The target was a DUF4440 domain-containing protein from Alphaproteobacteria.

Target sequence: MREDIEAVDREFEAAMKAGNALGLAGVYTTTGQALPPNAATVSGKEDIAAFWQGAIDMGVTGVELESVELEELGDTAIQVGHFTLKTADGSVADNGKYIVIWKQEDGAWKWHRDIWNSSNPVA

Starting minibinder: MTFLERAIAAYARLSEERRRRIFKNLFGLSDEEIDEYLASSSLEEQALRLYRSMQTFLRALIAVIENQ

Folding the sequences together gives this model.
Amino acid sequence: MREDIEAVDREFEAAMKAGNALGLAGVYTTTGQALPPNAATVSGKEDIAAFWQGAIDMGVTGVELESVELEELGDTAIQVGHFTLKTADGSVADNGKYIVIWKQEDGAWKWHRDIWNSSNPVA
Amino acid sequence: MTFLERAIAAYARLSEERRRRIFKNLFGLSDEEIDEYLASSSLEEQALRLYRSMQTFLRALIAVIENQ
């Protein structure tokens, strides 16, 4: 289970590096939701792909996901993690934390609910 | 320069088409909604909205623009 979840996290990182918005949306369940800070919830794979294309268009390329806690509850898992956003030269542009609620869909672990925010203060 | 001033400067260097695409996609706006938003807001207001909602992505934009 943890190996499968870490593989999906690596898939997300690789899709981000490749600028592949469809690949980013592909890690979510069919009824998955992204919950960005101070904005409306983004529901479903088509809208999630558009959302992440917006991020790609702002220059997001390097993200590192680090799982901090993982609680398995049958066909559901609750993950707390940290993210680090890096520039092409490897410096840190931002860092923050997230919770992902995982579900199994068609025998694969996927992101069902994805909420995050930066750990840097808004000035 | 303050972070917000850097954010406004970086955002302003994007083409109008790229700014439109970013907002439409990040906030899920229809063509009509984005047209109205762009017509009724300054670049400063647009950058500030990104700062408040999409801070992580805005930090990426600043890094990319300033490293050119």
């Amino acid at each position: 289970m943890r190996e499968d979840i870490e593989a999906v996290d690596r898939e997300f990182e690789a899709a981000m590096k490749a600028g592949n918005a469809l690949g980013l949306a592909g890690v979510y369940t069919t009824t998955g939701q992204a919950l960005p800070p101070n904005a409306a919830t983004v529901s479903g794979k088509e809208d999630i792909a558009a959302f992440w294309q917006g991020a790609i268009d702002m220059g997001v390329t390097g993200v590192e996901l680090e799982s901090v806690e993982l609680e398995e509850l049958g066909d559901t898992a609750i993950q707390v993690g940290h993210f680090t956003l890096k520039t092409a030269d490897g410096s840190v542009a931002d860092n923050g934390k997230y919770i992902v609620i995982w579900k199994q869909e068609d025998g694969a672990w996927k992101w069902h609910r994805d909420i995050w925010n930066s750990s840097n203060p808004v000035a | 320069m303050t972070f917000l001033e850097r954010a406004i400067a970086a955002y302003a260097r994007l083409s109008e088409e790229r700014r439109r695409r970013i907002f439409k996609n990040l906030f899920g706006l229809s063509d009509e909604e984005i047209d109205e938003y762009l017509a009724s807001s300054s670049l400063e207001e647009q950058a500030l909205r990104l700062y408040r909602s999409m801070q992580t992505f805005l930090r990426a934009l600043i890094a990319v623009i300033e490293n050119q």

All structures and binding effects described here were computed predictions, not experimental findings.

## Trial 1: Ala63Lys

If Ala63Lys was made, the prediction went, the binder would bind far better. In helix 5, alanine had rested against the target's Thr87, while lysine reached its Val92 and Ala93. Lysine's long hydrocarbon stem probably suited that nonpolar patch. Although two hydrogen bonds to target Asn38 were lost, this variant became the working design.

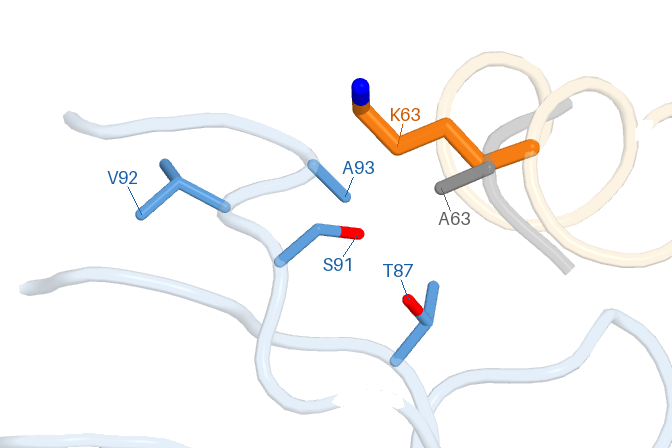
Ala63Lys near target Thr87, Val92 and Ala93, with the old side chain gray, the new one orange and the target's residues blue. Dashes in these pictures mark polar contacts in a single prediction; the text counts only contacts that most of the models share.

## Trial 2: Phe3Leu, Arg18Trp, Tyr51Trp and Ala60Val

Together, these mutations were a large predicted loss for binding. Leu3 let go of target Ala123, and the tryptophans gave up hydrogen bonds to the target backbone at Asp57 and Ala123. Val60 touched more of the target than alanine had, but its neighbor Leu61 lost a backbone hydrogen bond to target Met58. The added packing may not have repaid the lost bonds, though no single mutation could be blamed.

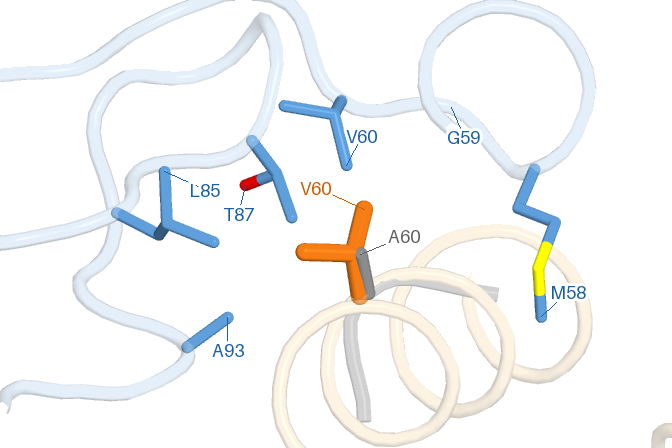
Ala60Val among target Gly59, Val60, Leu85 and Ala93.

## Trial 3: Arg21Glu and Arg59Ile

When introduced into the working design, Arg21Glu and Arg59Ile sharply impaired modelled binding. Both arginines had formed salt bridges, Arg21 with target Asp57 and Arg59 with target Asp94. Glu21 made no lasting contact, and Ile59 kept only target Ala93. Removing positive charge opposite two aspartates, and adding a negative charge, was the likely cost.

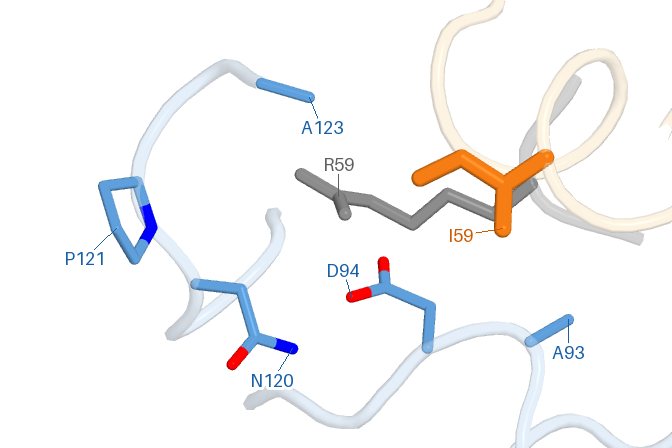
Arg59Ile beside target Ala93, Asp94 and Pro121.

## Trial 4: Ile22Trp and Gln55Leu

Benchmarked against the working design, this pair ranked far lower for predicted binding. Ile22 in helix 2 had lain against target Asp57 and Met58, and Gln55 in helix 5 against target Val122. The variant could not be placed reliably, so its contacts were unknown. Tryptophan may have been too bulky for isoleucine's space.

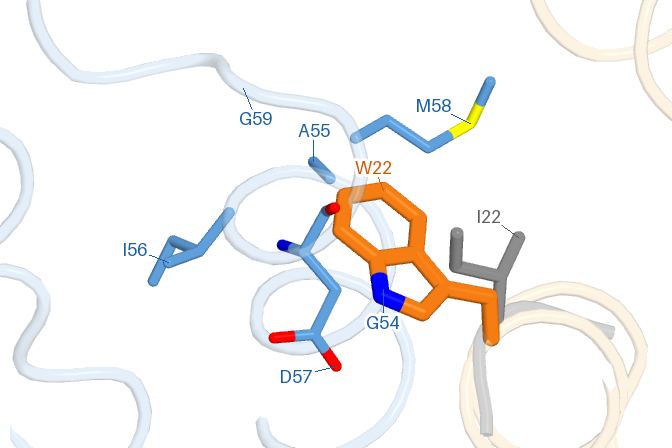
Ile22Trp near target Asp57 and Met58, with the variant laid onto the earlier design's pose.

## Trial 5: Met54Phe, Gln55Met, Arg59Phe and Lys63Met

With these mutations, the binder was expected to bind far worse. Met54, in the loop before helix 5, had touched target Phe51, while the other three had met the target around Val92 to Asp94 and Pro121 to Val122. No trustworthy complex emerged. The set removed two positive charges, including the partner of target Asp94, which plausibly contributed.

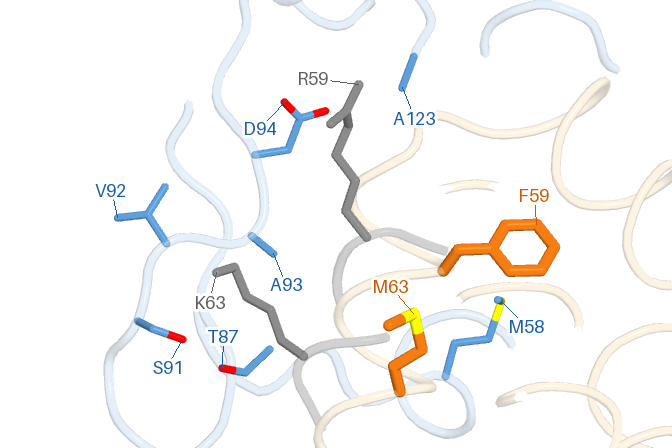
Arg59Phe and Lys63Met near target Val92, Ala93 and Asp94, with the variant overlaid on the earlier design's pose.

## Trial 6: Arg59Phe

On its own, Arg59Phe was a large loss for computed binding. Phenylalanine touched target Ala93 and Ala123, but could replace neither arginine's salt bridge to target Asp94 nor its hydrogen bond to the backbone of target Pro121. With no contacts changing elsewhere, those polar interactions seemed worth more than the ring's packing.

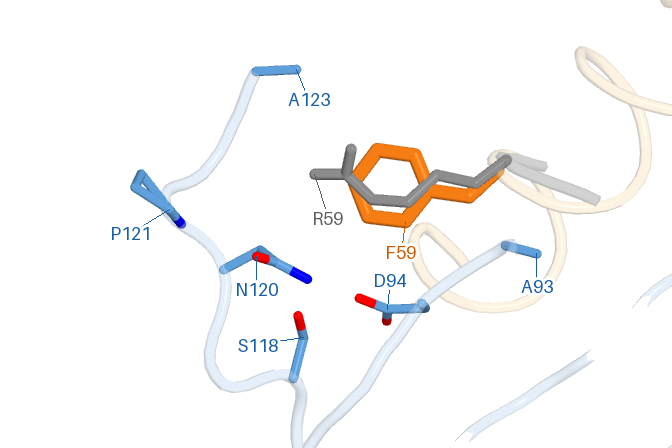
Arg59Phe with target Ala93, Asp94, Pro121 and Ala123.

## Trial 7: Phe57Gln

Introducing Phe57Gln severely impaired predicted binding. From helix 5, Phe57 had sat in a hydrophobic pocket made of target Phe51, Trp52, Ala55, Met58, Val60 and Leu85. The variant's position on the target was uncertain, but a polar amide would probably fill that pocket poorly and be costly to bury.

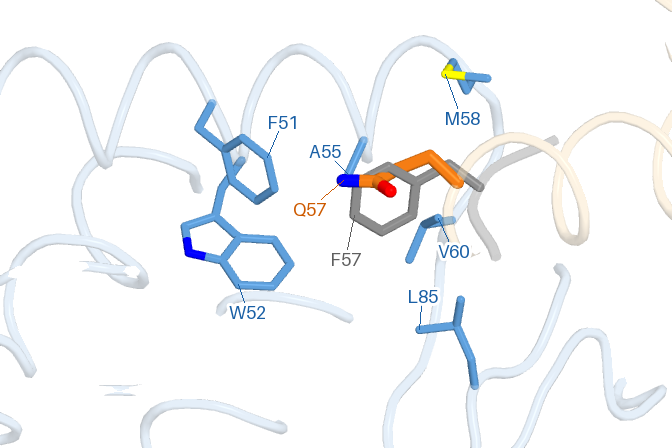
Phe57Gln among target Phe51, Trp52, Met58 and Leu85.

## Trial 8: Arg18Tyr and Phe57Trp

Compared with the working design, this variant ranked far lower for modelled binding, and it had no dependable placement. Arg18 in helix 2 had donated a hydrogen bond to the backbone of target Asp57. Tryptophan kept position 57 aromatic but may have outgrown the pocket, although its effect could not be separated from the tyrosine's.

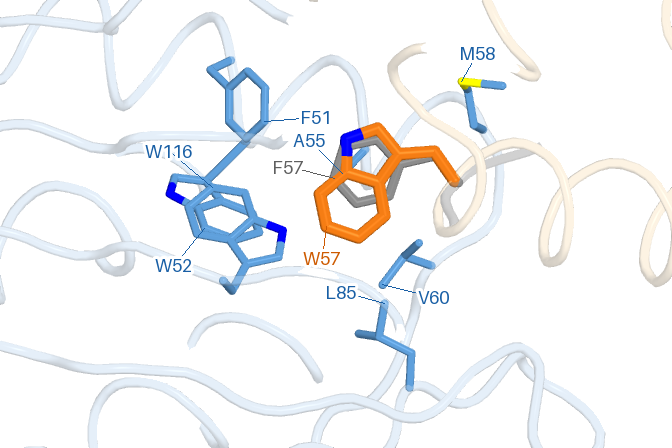
Phe57Trp with target Phe51, Trp52, Leu85 and Trp116.

## Trial 9: Arg59Lys and Ala60Leu

If Arg59Lys and Ala60Leu were both made, binding was predicted to be far worse. Lysine kept the charge that had paired with target Asp94, but lacked arginine's broad hydrogen-bonding head. Leucine added bulk where alanine had tucked against target Val60. Either could have disturbed helix 5's fit, and the modelled complex was too uncertain to say which.

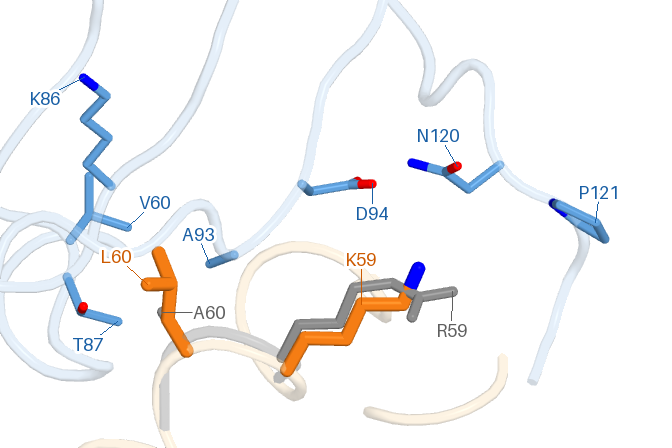
Ala60Leu and Arg59Lys near target Val60, Ala93 and Asp94.

## Trial 10: Leu50Ile

Leu50Ile was a large predicted loss for binding. Leu50 in helix 4 had leaned on target Met58, and the variant found no convincing way to sit on the target. Isoleucine is the same size but branches closer to the backbone, so shape may have mattered. The old contact alone did not explain so large a drop.

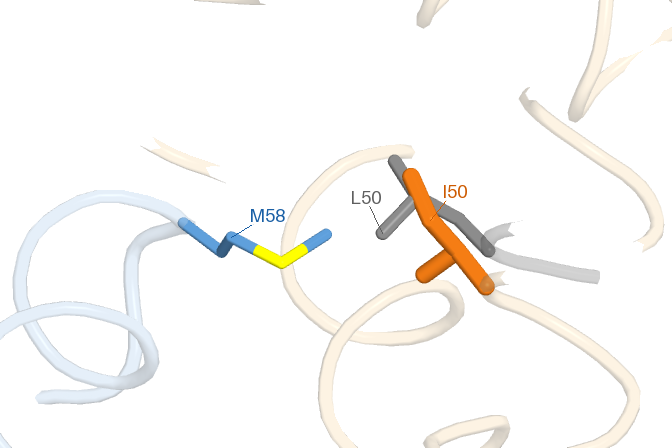
Leu50Ile next to target Met58.

## Trial 11: Tyr51Leu, Phe57Leu, Lys63Ile and Val64Ala

Placed in the working design, these mutations greatly impaired computed binding and left the new contacts unresolved. Tyr51 had hydrogen-bonded to the backbone of target Ala123, which leucine's side chain cannot do. Leu57 offered less to fill the hydrophobic pocket, Ile63 had less reach than lysine, and Ala64 trimmed a side chain that had touched target Gly59 and Thr87. Several of these could have contributed.

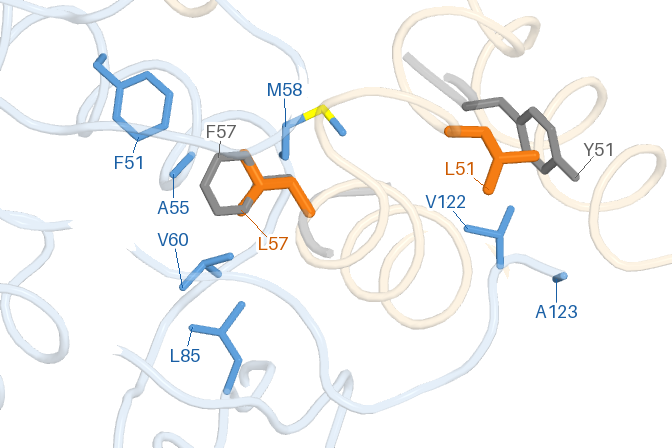
Phe57Leu and Tyr51Leu with target Phe51, Met58, Val122 and Ala123.

## Trial 12: Arg21Gln and Ile22Leu

Set against the working design, this helix 2 variant ranked far lower for predicted binding. Neutral glutamine could not keep Arg21's salt bridge with target Asp57, and leucine reshaped the side chain that had met target Asp57 and Met58. There was no reliable structure to inspect. The lost charge was a suspect, as in trial 3, but neither trial changed Arg21 alone.

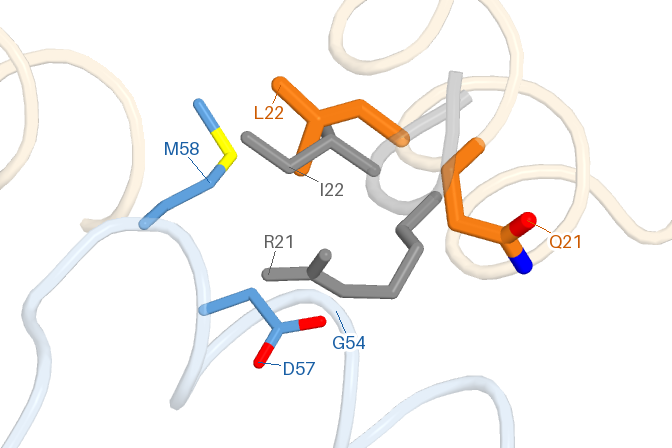
Ile22Leu and Arg21Gln beside target Gly54, Asp57 and Met58.

## Trial 13: Phe3Tyr and Lys63Tyr

With both tyrosines in place, the binder was predicted to bind far worse. Tyr3 in helix 1 still touched target Ala123. Tyr63 left the target's Val92 and Ala93 for its Thr87, Asp89 and Ser91, hydrogen-bonding to the last two, while binder Asn67 lost its own bond to Asp89. The new bonds apparently did not make up for the abandoned contacts, though Tyr3 could not be ruled out.

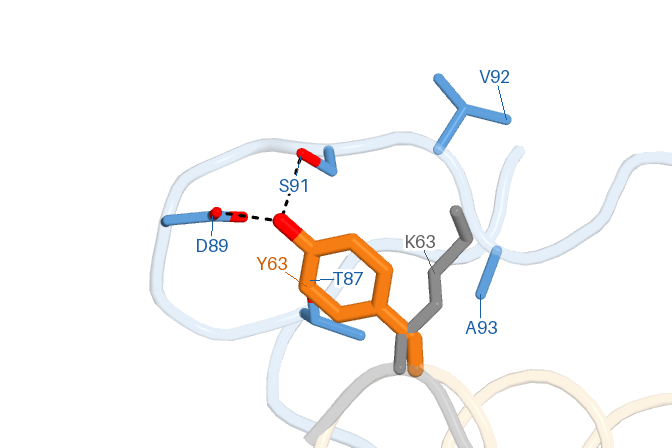
Lys63Tyr near target Thr87, Asp89, Ser91 and Val92.

## Trial 14: Gln55His and Thr56Ser

Gln55His with Thr56Ser was a gain for predicted binding. At the start of helix 5, His55 kept glutamine's contact with target Val122 and added packing and a backbone hydrogen bond at target Ala123. Ser56 lost threonine's contact with target Leu85 but still hydrogen-bonded to target Asp94. Histidine's extra hold on the end of the target chain was a plausible cause, though untested alone. Both mutations joined the working design.

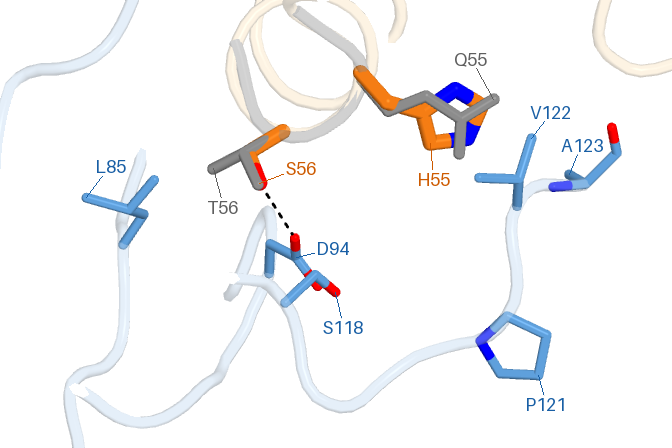
Thr56Ser and Gln55His with target Leu85, Asp94, Val122 and Ala123.

## Trial 15: Leu26Met and Tyr51Arg

When added to the updated binder, Leu26Met and Tyr51Arg had essentially no effect on modelled binding. Met26 in helix 2 stayed against target Phe51 and Gly54 but lost target Met58. Arg51 gave up tyrosine's packing yet preserved the hydrogen bond to the backbone of target Ala123. Each may have retained the chemistry that mattered most. Neither was carried forward.

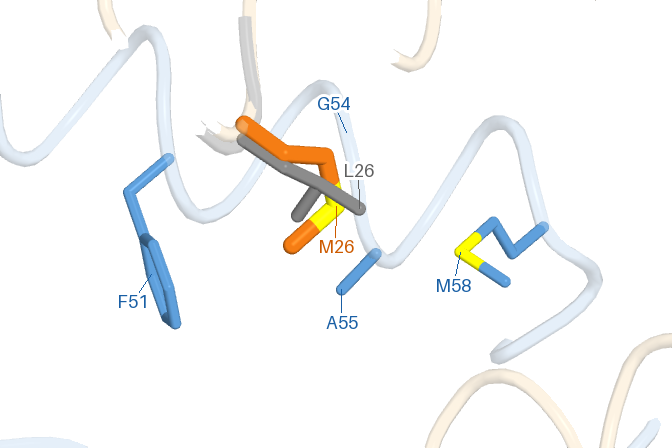
Leu26Met near target Phe51, Gly54 and Met58.

## Trial 16: Ala39Arg, Ser53Thr, Met54His and Val64Ala

Benchmarked against the working design, this variant ranked higher for predicted binding. Position 39 in helix 3 had no stable target contact before or after. Ser53 had rested on target Asn38, Met54 on target Phe51, and Val64 on target Gly59 and Thr87, whereas their replacements only grazed the surface. Leu26 also lost target Met58. These contacts did not explain the gain, but all four mutations were kept.

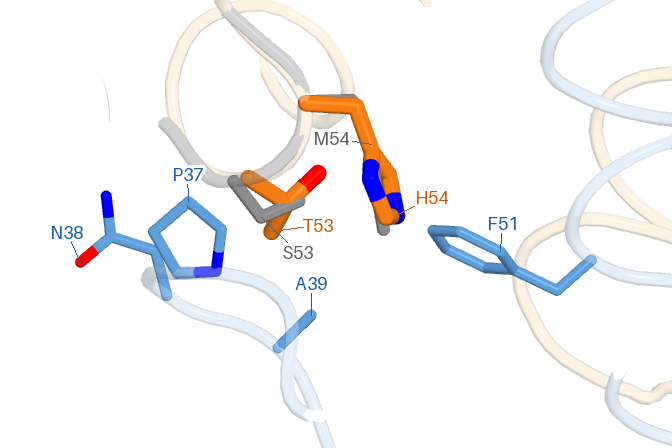
Ser53Thr and Met54His beside target Pro37, Asn38, Ala39 and Phe51.

## What this target wants

The best design combined Ala39Arg, Ser53Thr, Met54His, Gln55His, Thr56Ser, Ala63Lys and Val64Ala, and was predicted to bind far better than the starting one.

Final sequence: MTFLERAIAAYARLSEERRRRIFKNLFGLSDEEIDEYLRSSSLEEQALRLYRTHHSFLRALIKAIENQ

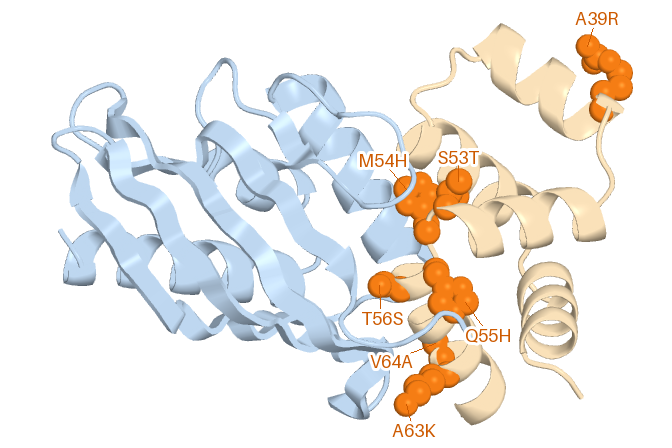
The whole final complex, with the target pale blue, the binder pale orange and the side chains that differ from the start as orange spheres.

The predictions favored an interface built on binder helix 5, with phenylalanine at 57 in the target's hydrophobic pocket. Around it, binder Ile22, Leu50, Leu58 and Leu61 gathered on target Met58. Shape seemed to matter there as well as hydrophobicity, since even Leu50Ile fared badly. Alanine was the safer choice at binder position 60, although larger residues were only tried alongside other mutations.

They also favored arginines at binder positions 18 and 21, facing target Asp57, and at 59, facing target Asp94. The evidence was most direct for Arg59, which in the final model still touched Asp94 and bonded to the backbone of target Pro121, though without its earlier salt bridge. Lysine at 63, lying along target Val92 and Ala93, was the only gain traced to one mutation. Histidine at 55 and serine at 56 were favored as a pair, hydrogen-bonding to target Ala123 and Asp94.

There appeared to be some freedom at binder position 26, with leucine or methionine, and at 51, provided the side chain could bond to the backbone of target Ala123. Close packing from 53, 54 and 64 seemed dispensable. The predictions argued against replacing Phe57, reshaping the side chains at 22 and 50, and trading the binder's positively charged interface residues for aromatic or hydrophobic ones.